Mutating a nanobody against the Ribonuclease 3 DRBM domain

The target is the DRBM domain of Ribonuclease 3 from Psychromonas ingrahamii: DPKTRLQEHLQSRKQPLPIYEVLEIKGEAHNQRFTMSCSIDGLKSVQGQGTSRRKAEQIAANKMLDSLSG

The starting nanobody, numbered sequentially along its chain, is: QVQLQESGGGLVQAGGSLRLSCAVSGSISNILLTDWYRQAPGKQRELVASLTDLGNIEYADSVKGRFTITRDNAKNTVYLQMNSLKPEDTAVYYCHAIRKSLYRPGKLENYWGQGTQVTVSS

The two are predicted to dock like this:
């Protein structure tokens, strides 16, 4: 689970935990889309989009993990 | 502005049920979702259940099958039915809503209730 992996990564480096916020909700009934931000205080902010808040957060967390390793 | 007032918390034995209510008042047009969060002592606040204006529903894995979020549009009230309660469910439960800003296009406003204590004894 990318959210858990990101949390563990940050904790091992004594960094602040990520904050997830809803940036946008759009679409029709039964097909709504969520844009979520994933922010680490003092470091970075990235975004993910998905058909649920949970999926959008997972995408954002993966993007954050990738940016922290590259 | 939007006001959120929670009610229905209390002390209940494990295995019992409670129904929380979140009465929503004020400028309630453009509310995009209403959520329940909870915060146990020493833990971070976590999302419990979410209901969008178009009917999309999500639950935390820890409560699936036991909790149900519903809305009564005539009363502008969102409910959290909590069944099969466990001591781990002990927390302050917060109602939360997201609305489109009337003053800043494309921006969202977040509103929180004051919280209601739920205590589940073993």

Every structure and every effect on binding here is a computed estimate, not a measurement.

Trial 1. If T52S+D53M+L108K goes into the binder, is the complex more or less stable?

Prediction: Much less stable. In the parent, the best design so far, T52 hydrogen-bonds to target Q32, D53 grazes that same residue, and L108 rests on target V22 and L23. The variant cannot be placed reliably, perhaps because lysine brings charge to a hydrophobic contact. The starting design stays the parent.

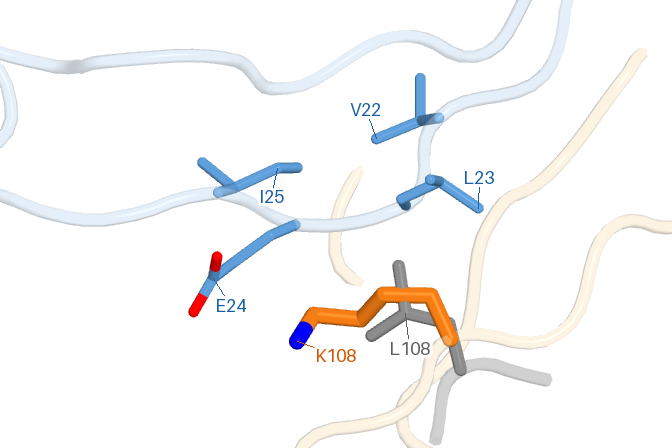
L108K near target V22 and L23, with the old side chain gray, the new one orange and target residues blue. These views use one predicted model apiece and draw its polar contacts as dashes; the text follows the consensus of the predictions, so the two can differ.

Trial 2. Should I prioritize D35E+S50R+L54W when choosing which binders to make?

Prediction: No, binding falls sharply. The parent holds target R53 through a salt bridge from D35 and a hydrogen bond from S50, while L54 lies against target E28, A29 and Q32. No dependable pose emerges. The new arginine may repel target R53, and tryptophan may crowd the target loop.

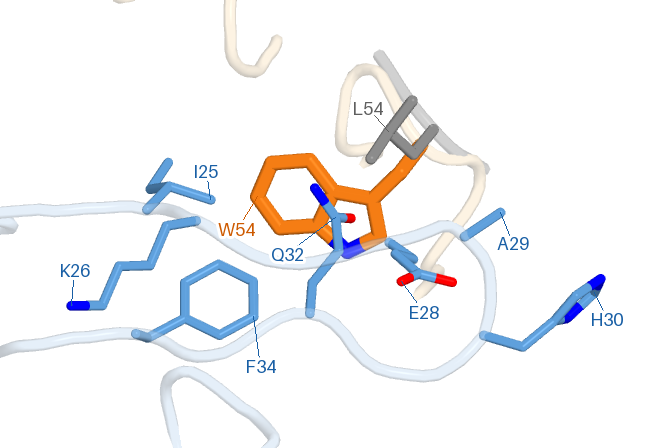
L54W overlaid on the parent's pose, beside target E28, A29 and Q32.

Trial 3. What does L33S+L54V+L108F do to affinity for the target?

Prediction: It greatly reduces it. Binder L33 covers target I25, which a small, polar serine would probably do poorly. The other mutations reshape the leucines facing target A29 and V22, but with the variant's position uncertain, the blame cannot be divided.

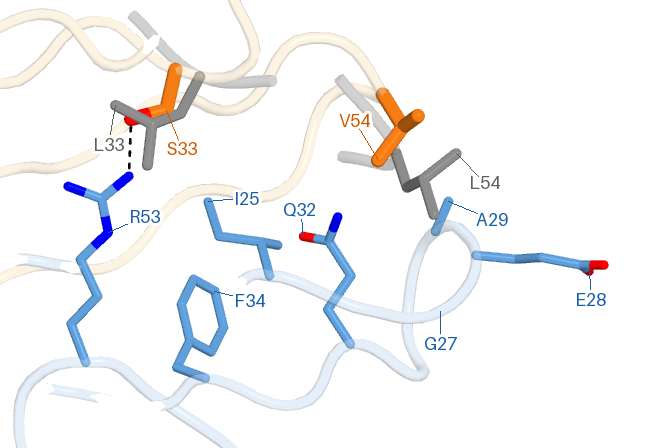
L54V and L33S near target I25, A29 and F34.

Trial 4. What happens to binding in the T52M+N56F+L108Y variant?

Prediction: It likely drops steeply. Methionine lacks the hydroxyl that binder T52 offers target Q32. Aromatic rings replace binder N56, which skims target Q32 and T51, and binder L108. The added bulk may not fit, though there is no trustworthy structure to check.

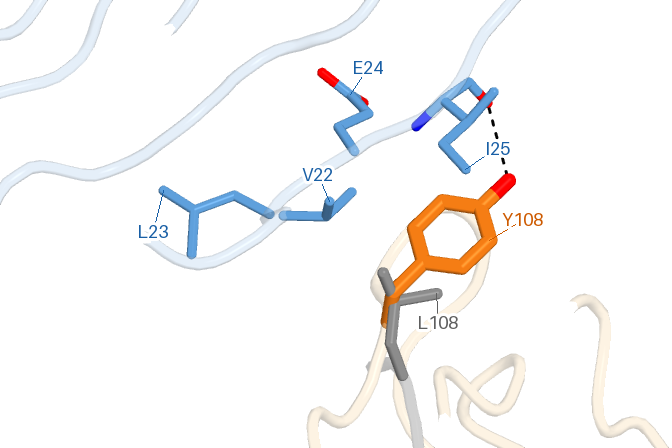
L108Y beside target V22 through I25.

Trial 5. Does D53Q+L54A+I57A enhance binding to the target?

Prediction: Yes, it enhances binding, and this variant becomes the parent. In the binder's CDR2 loop, A54 keeps only leucine's contact with target A29, Q53 brushes target A29 and Q32, and position 57 still makes no lasting contact. Binder T52 releases target Q32 and F34, while binder L33 picks up F34 and binder E58 hydrogen-bonds to target S52. A slimmer loop may let the interface settle differently.

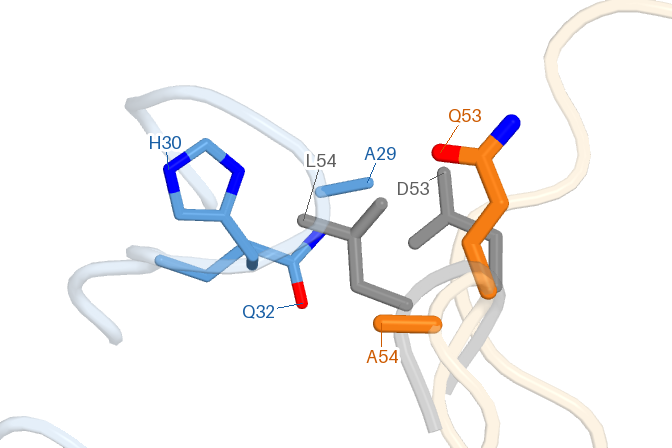
L54A and D53Q near target A29, H30 and Q32, with the earlier binder overlaid on the variant's pose.

Trial 6. Is D35Y+A54G+Y59F affinity-enhancing, affinity-reducing or affinity-neutral?

Prediction: Strongly affinity-reducing. Tyrosine cannot reproduce binder D35's salt bridge to target R53, a plausible reason why no clear pose forms. Glycine also removes the methyl group facing target A29, whereas binder Y59 has only a glancing contact with target R54 to lose.

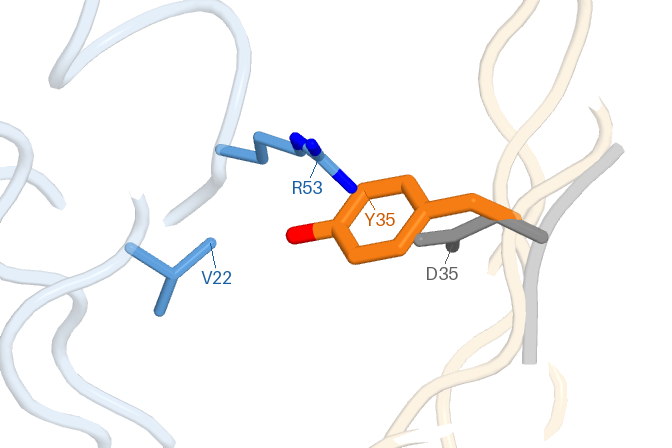
D35Y overlaid on the parent's pose, near target V22 and R53.

Trial 7. With L33E+Y59W+L108F in the binder, is the complex more or less stable?

Prediction: Far less stable. The parent's L33 nestles against target I25, F34 and R53, and its L108 against target V22 and E24. Burying glutamate beside I25 and F34 is probably costly, and the larger rings may add strain, but the variant's placement is unresolved.

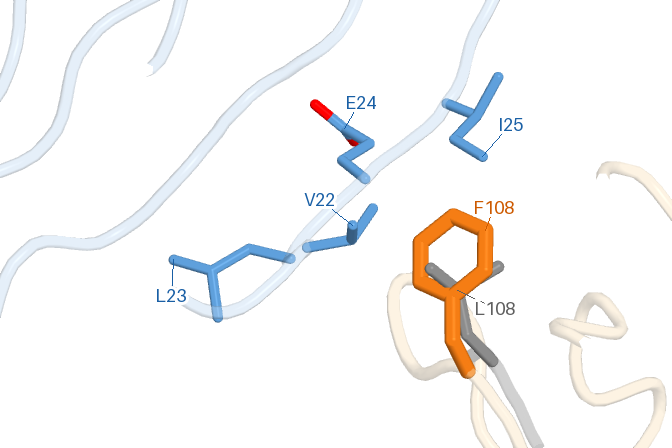
L108F overlaid on the parent's pose, beside target V22 through I25.

Trial 8. Does Q53N+A54L+A57I deserve priority among binders to make?

Prediction: No, binding falls a long way, leaving no reliable pose. Leucine returns to the position facing target A29, and isoleucine to position 57. The result differs from the starting design only by D53N, suggesting that the parent's CDR2 combination matters without showing which member counts most.

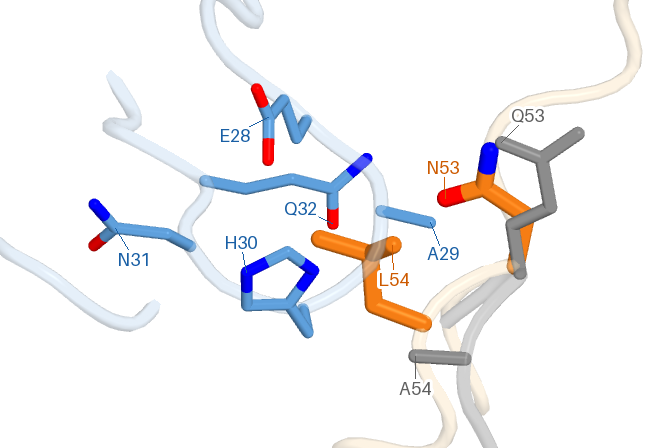
A54L and Q53N overlaid on the parent's pose, near target E28 through Q32.

Trial 9. How does L102P+L108I+N110K affect affinity?

Prediction: It raises it greatly, and these CDR3 mutations carry forward. Binder K110 hydrogen-bonds to the backbone of target V22, where N110 has no steady partner. Binder I108 sits against target V22 and L23 instead of V22 and E24, and position 102 stays off the interface. Lysine's reach and isoleucine's branched shape may both suit this target strand.

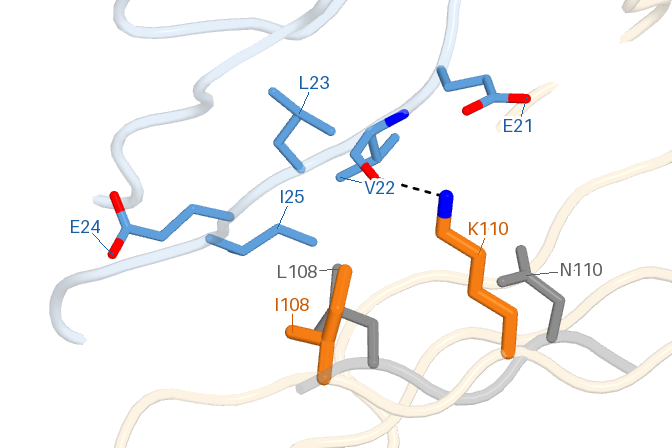
L108I and N110K along target E21 through I25.

Trial 10. What happens to binding with L32V+S50T+A54R?

Prediction: It likely goes far down. The shorter binder V32 scarcely reaches target I25, binder L33 loses I25 too, and T50 lacks serine's hydrogen bond to target R53. Binder R54 meets target A29 and H30, and CDR3 gains hydrogen bonds to the target backbone, but these apparently cannot compensate.

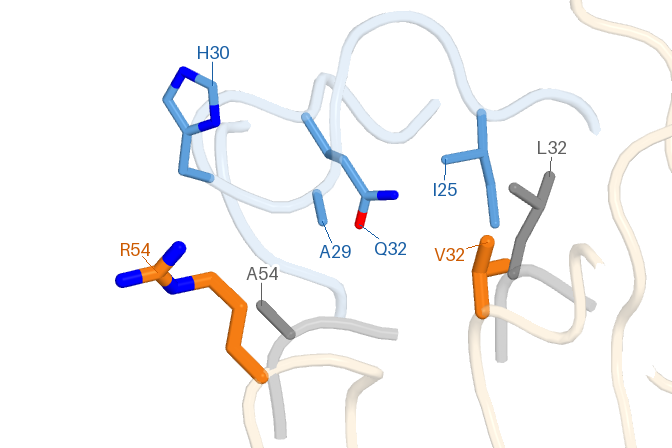
A54R and L32V near target I25, A29, H30 and Q32.

Trial 11. Does the D35Y+S50K+A54R variant enhance binding?

Prediction: No, it reduces binding severely. Both polar partners of target R53 are replaced, and the binder docks differently. Its Y35 finds no stable contact, while its K50 and R54 hydrogen-bond to target L23 and E21, respectively. This suggests that the grip on R53 helps set the orientation.

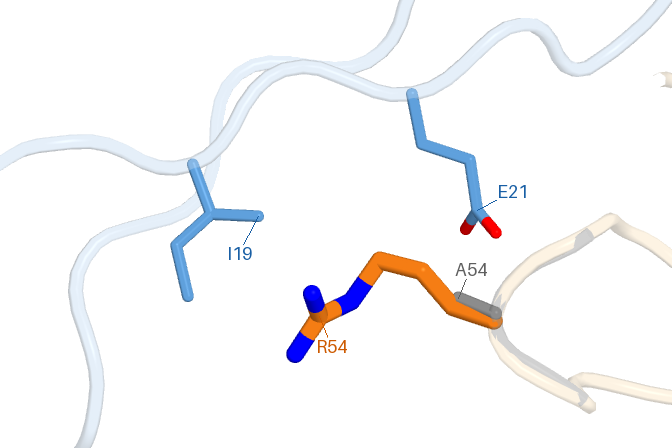
A54R near target I19 and E21, with the parent overlaid on the variant's pose.

Trial 12. Which describes A54E+I108L+K110N: affinity-enhancing, affinity-reducing or affinity-neutral?

Prediction: Markedly affinity-reducing. Binder N110 loses the hydrogen bond to target V22, and L108 trades target L23 for E24. Binder E54 touches target A29 and H30, while binder Q53 slips off A29. This supports a role for I108 and K110, although the glutamate may share the blame.

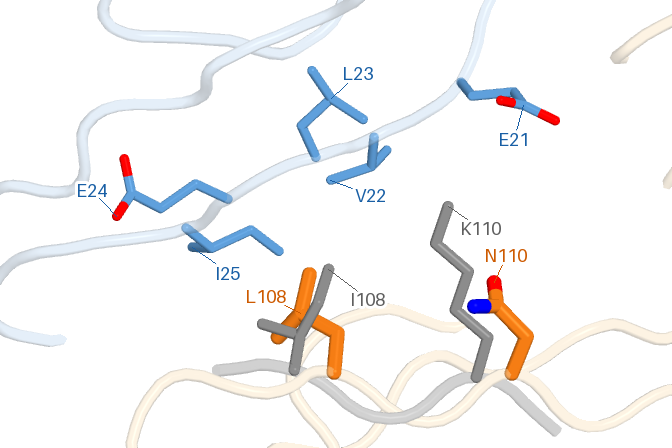
I108L and K110N along target E21 through I25.

Trial 13. Would L32I+S50E+G106Y make the complex more or less stable?

Prediction: Much less stable, with no convincing pose. Glutamate might seem a good partner for target R53, but it may be too long to replace binder S50 near the already negative D35. The binder also changes shape at L32, which covers target I25, and gains a ring at G106, which skims target E24.

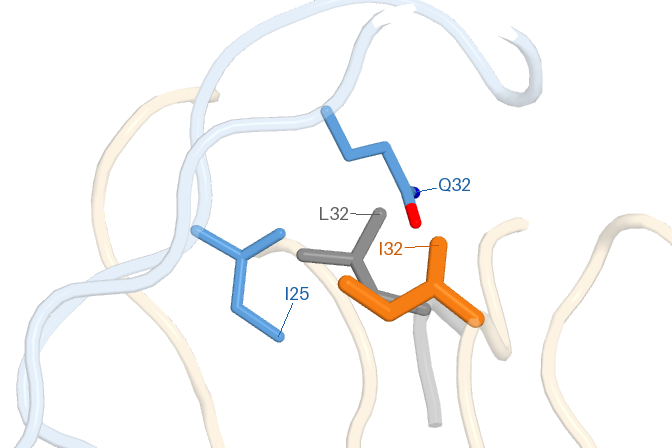
L32I near target I25 and Q32.

Trial 14. Should L33I+I98V+K110T be a priority to make?

Prediction: No, binding falls heavily. The parent's L33 fits against target I25 and F34, while its I98 and K110 both engage target V22. The variant's geometry is uncertain, but even conservative swaps may loosen this packing, and threonine is probably too short to reach that backbone.

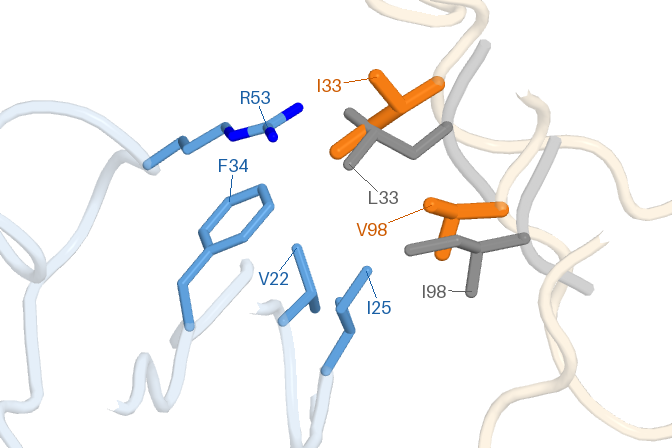
L33I and I98V near target V22, I25 and F34.

Trial 15. What does I31M+T34L+K100S do to affinity?

Prediction: It raises it, making this the new parent. None of these CDR1 and CDR3 positions steadily touches the target before or after. Elsewhere, binder K110 adds packing against target V22, and binder E58 loses its hydrogen bond to target S52. Binder D61 leaves both the like-charged target D1 and its salt bridge with target R54. The contacts do not clearly explain the gain.

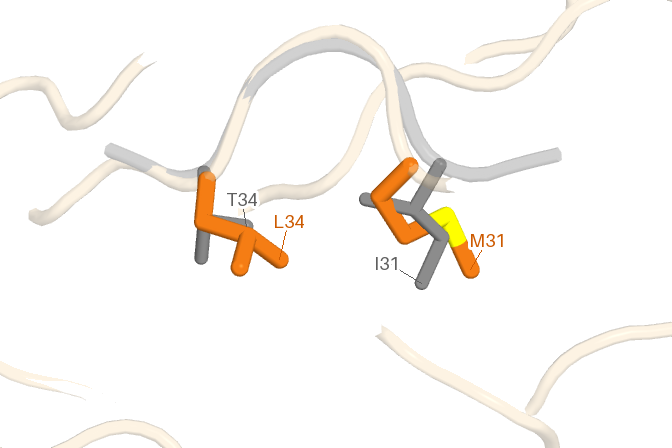
I31M and T34L, with no target residue close enough to draw.

Trial 16. What happens to binding in the L33K+A54E+E58V variant?

Prediction: It likely plunges, so the parent stands. Binder A54 and E58 now touch the target only lightly, making the charge that replaces L33 beside target I25 and F34 the likeliest culprit. Without a credible pose, that remains an inference.

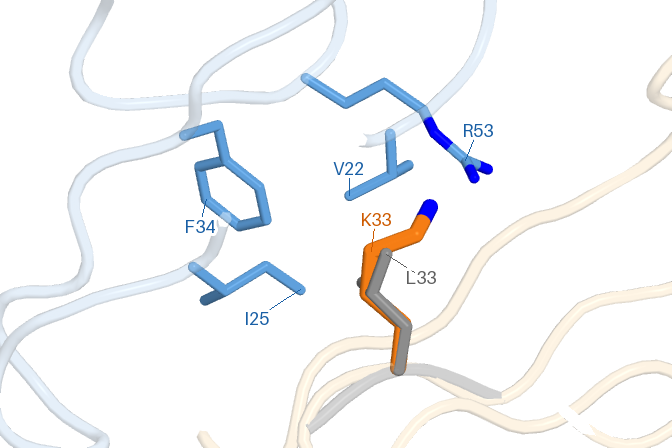
L33K overlaid on the parent's pose, near target I25, F34 and R53.

The best design overall, predicted to bind far better than the start, combines the mutations of trials 5, 9 and 15: QVQLQESGGGLVQAGGSLRLSCAVSGSISNMLLLDWYRQAPGKQRELVASLTQAGNAEYADSVKGRFTITRDNAKNTVYLQMNSLKPEDTAVYYCHAIRSSPYRPGKIEKYWGQGTQVTVSS

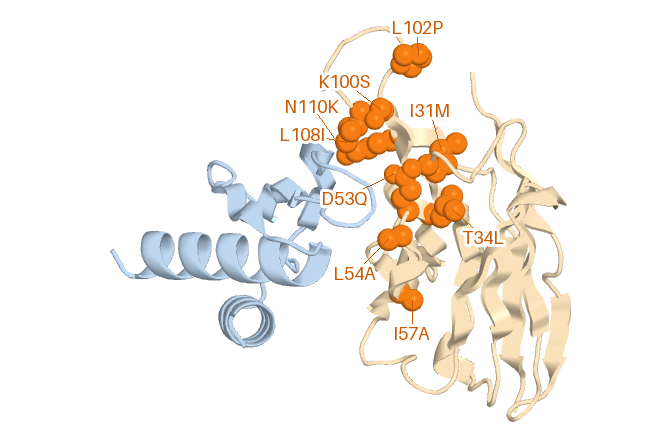
The final complex, with the target pale blue, the binder pale orange and side chains that differ from the start as orange spheres.

The predictions favor aliphatic binder side chains over the target's hydrophobic strands: L32 and L33 on target I25, with L33 also covering F34, and I98 and I108 around target V22. They favor holding target R53 with a short acid at binder position 35 and a small hydroxyl at 50, backed by framework L47. Binder K110 and Q44 supply hydrogen bonds to the target backbone at V22 and L17, and the preferred CDR2 pairs Q53, against target A29, with alanines at 54 and 57.

Because the mutations come in groups, each single-position preference is tentative. Still, the predictions argue against polar or charged residues at binder position 33, aromatics or lysine at 108, large side chains at 54, and disturbing the D35 and S50 pair.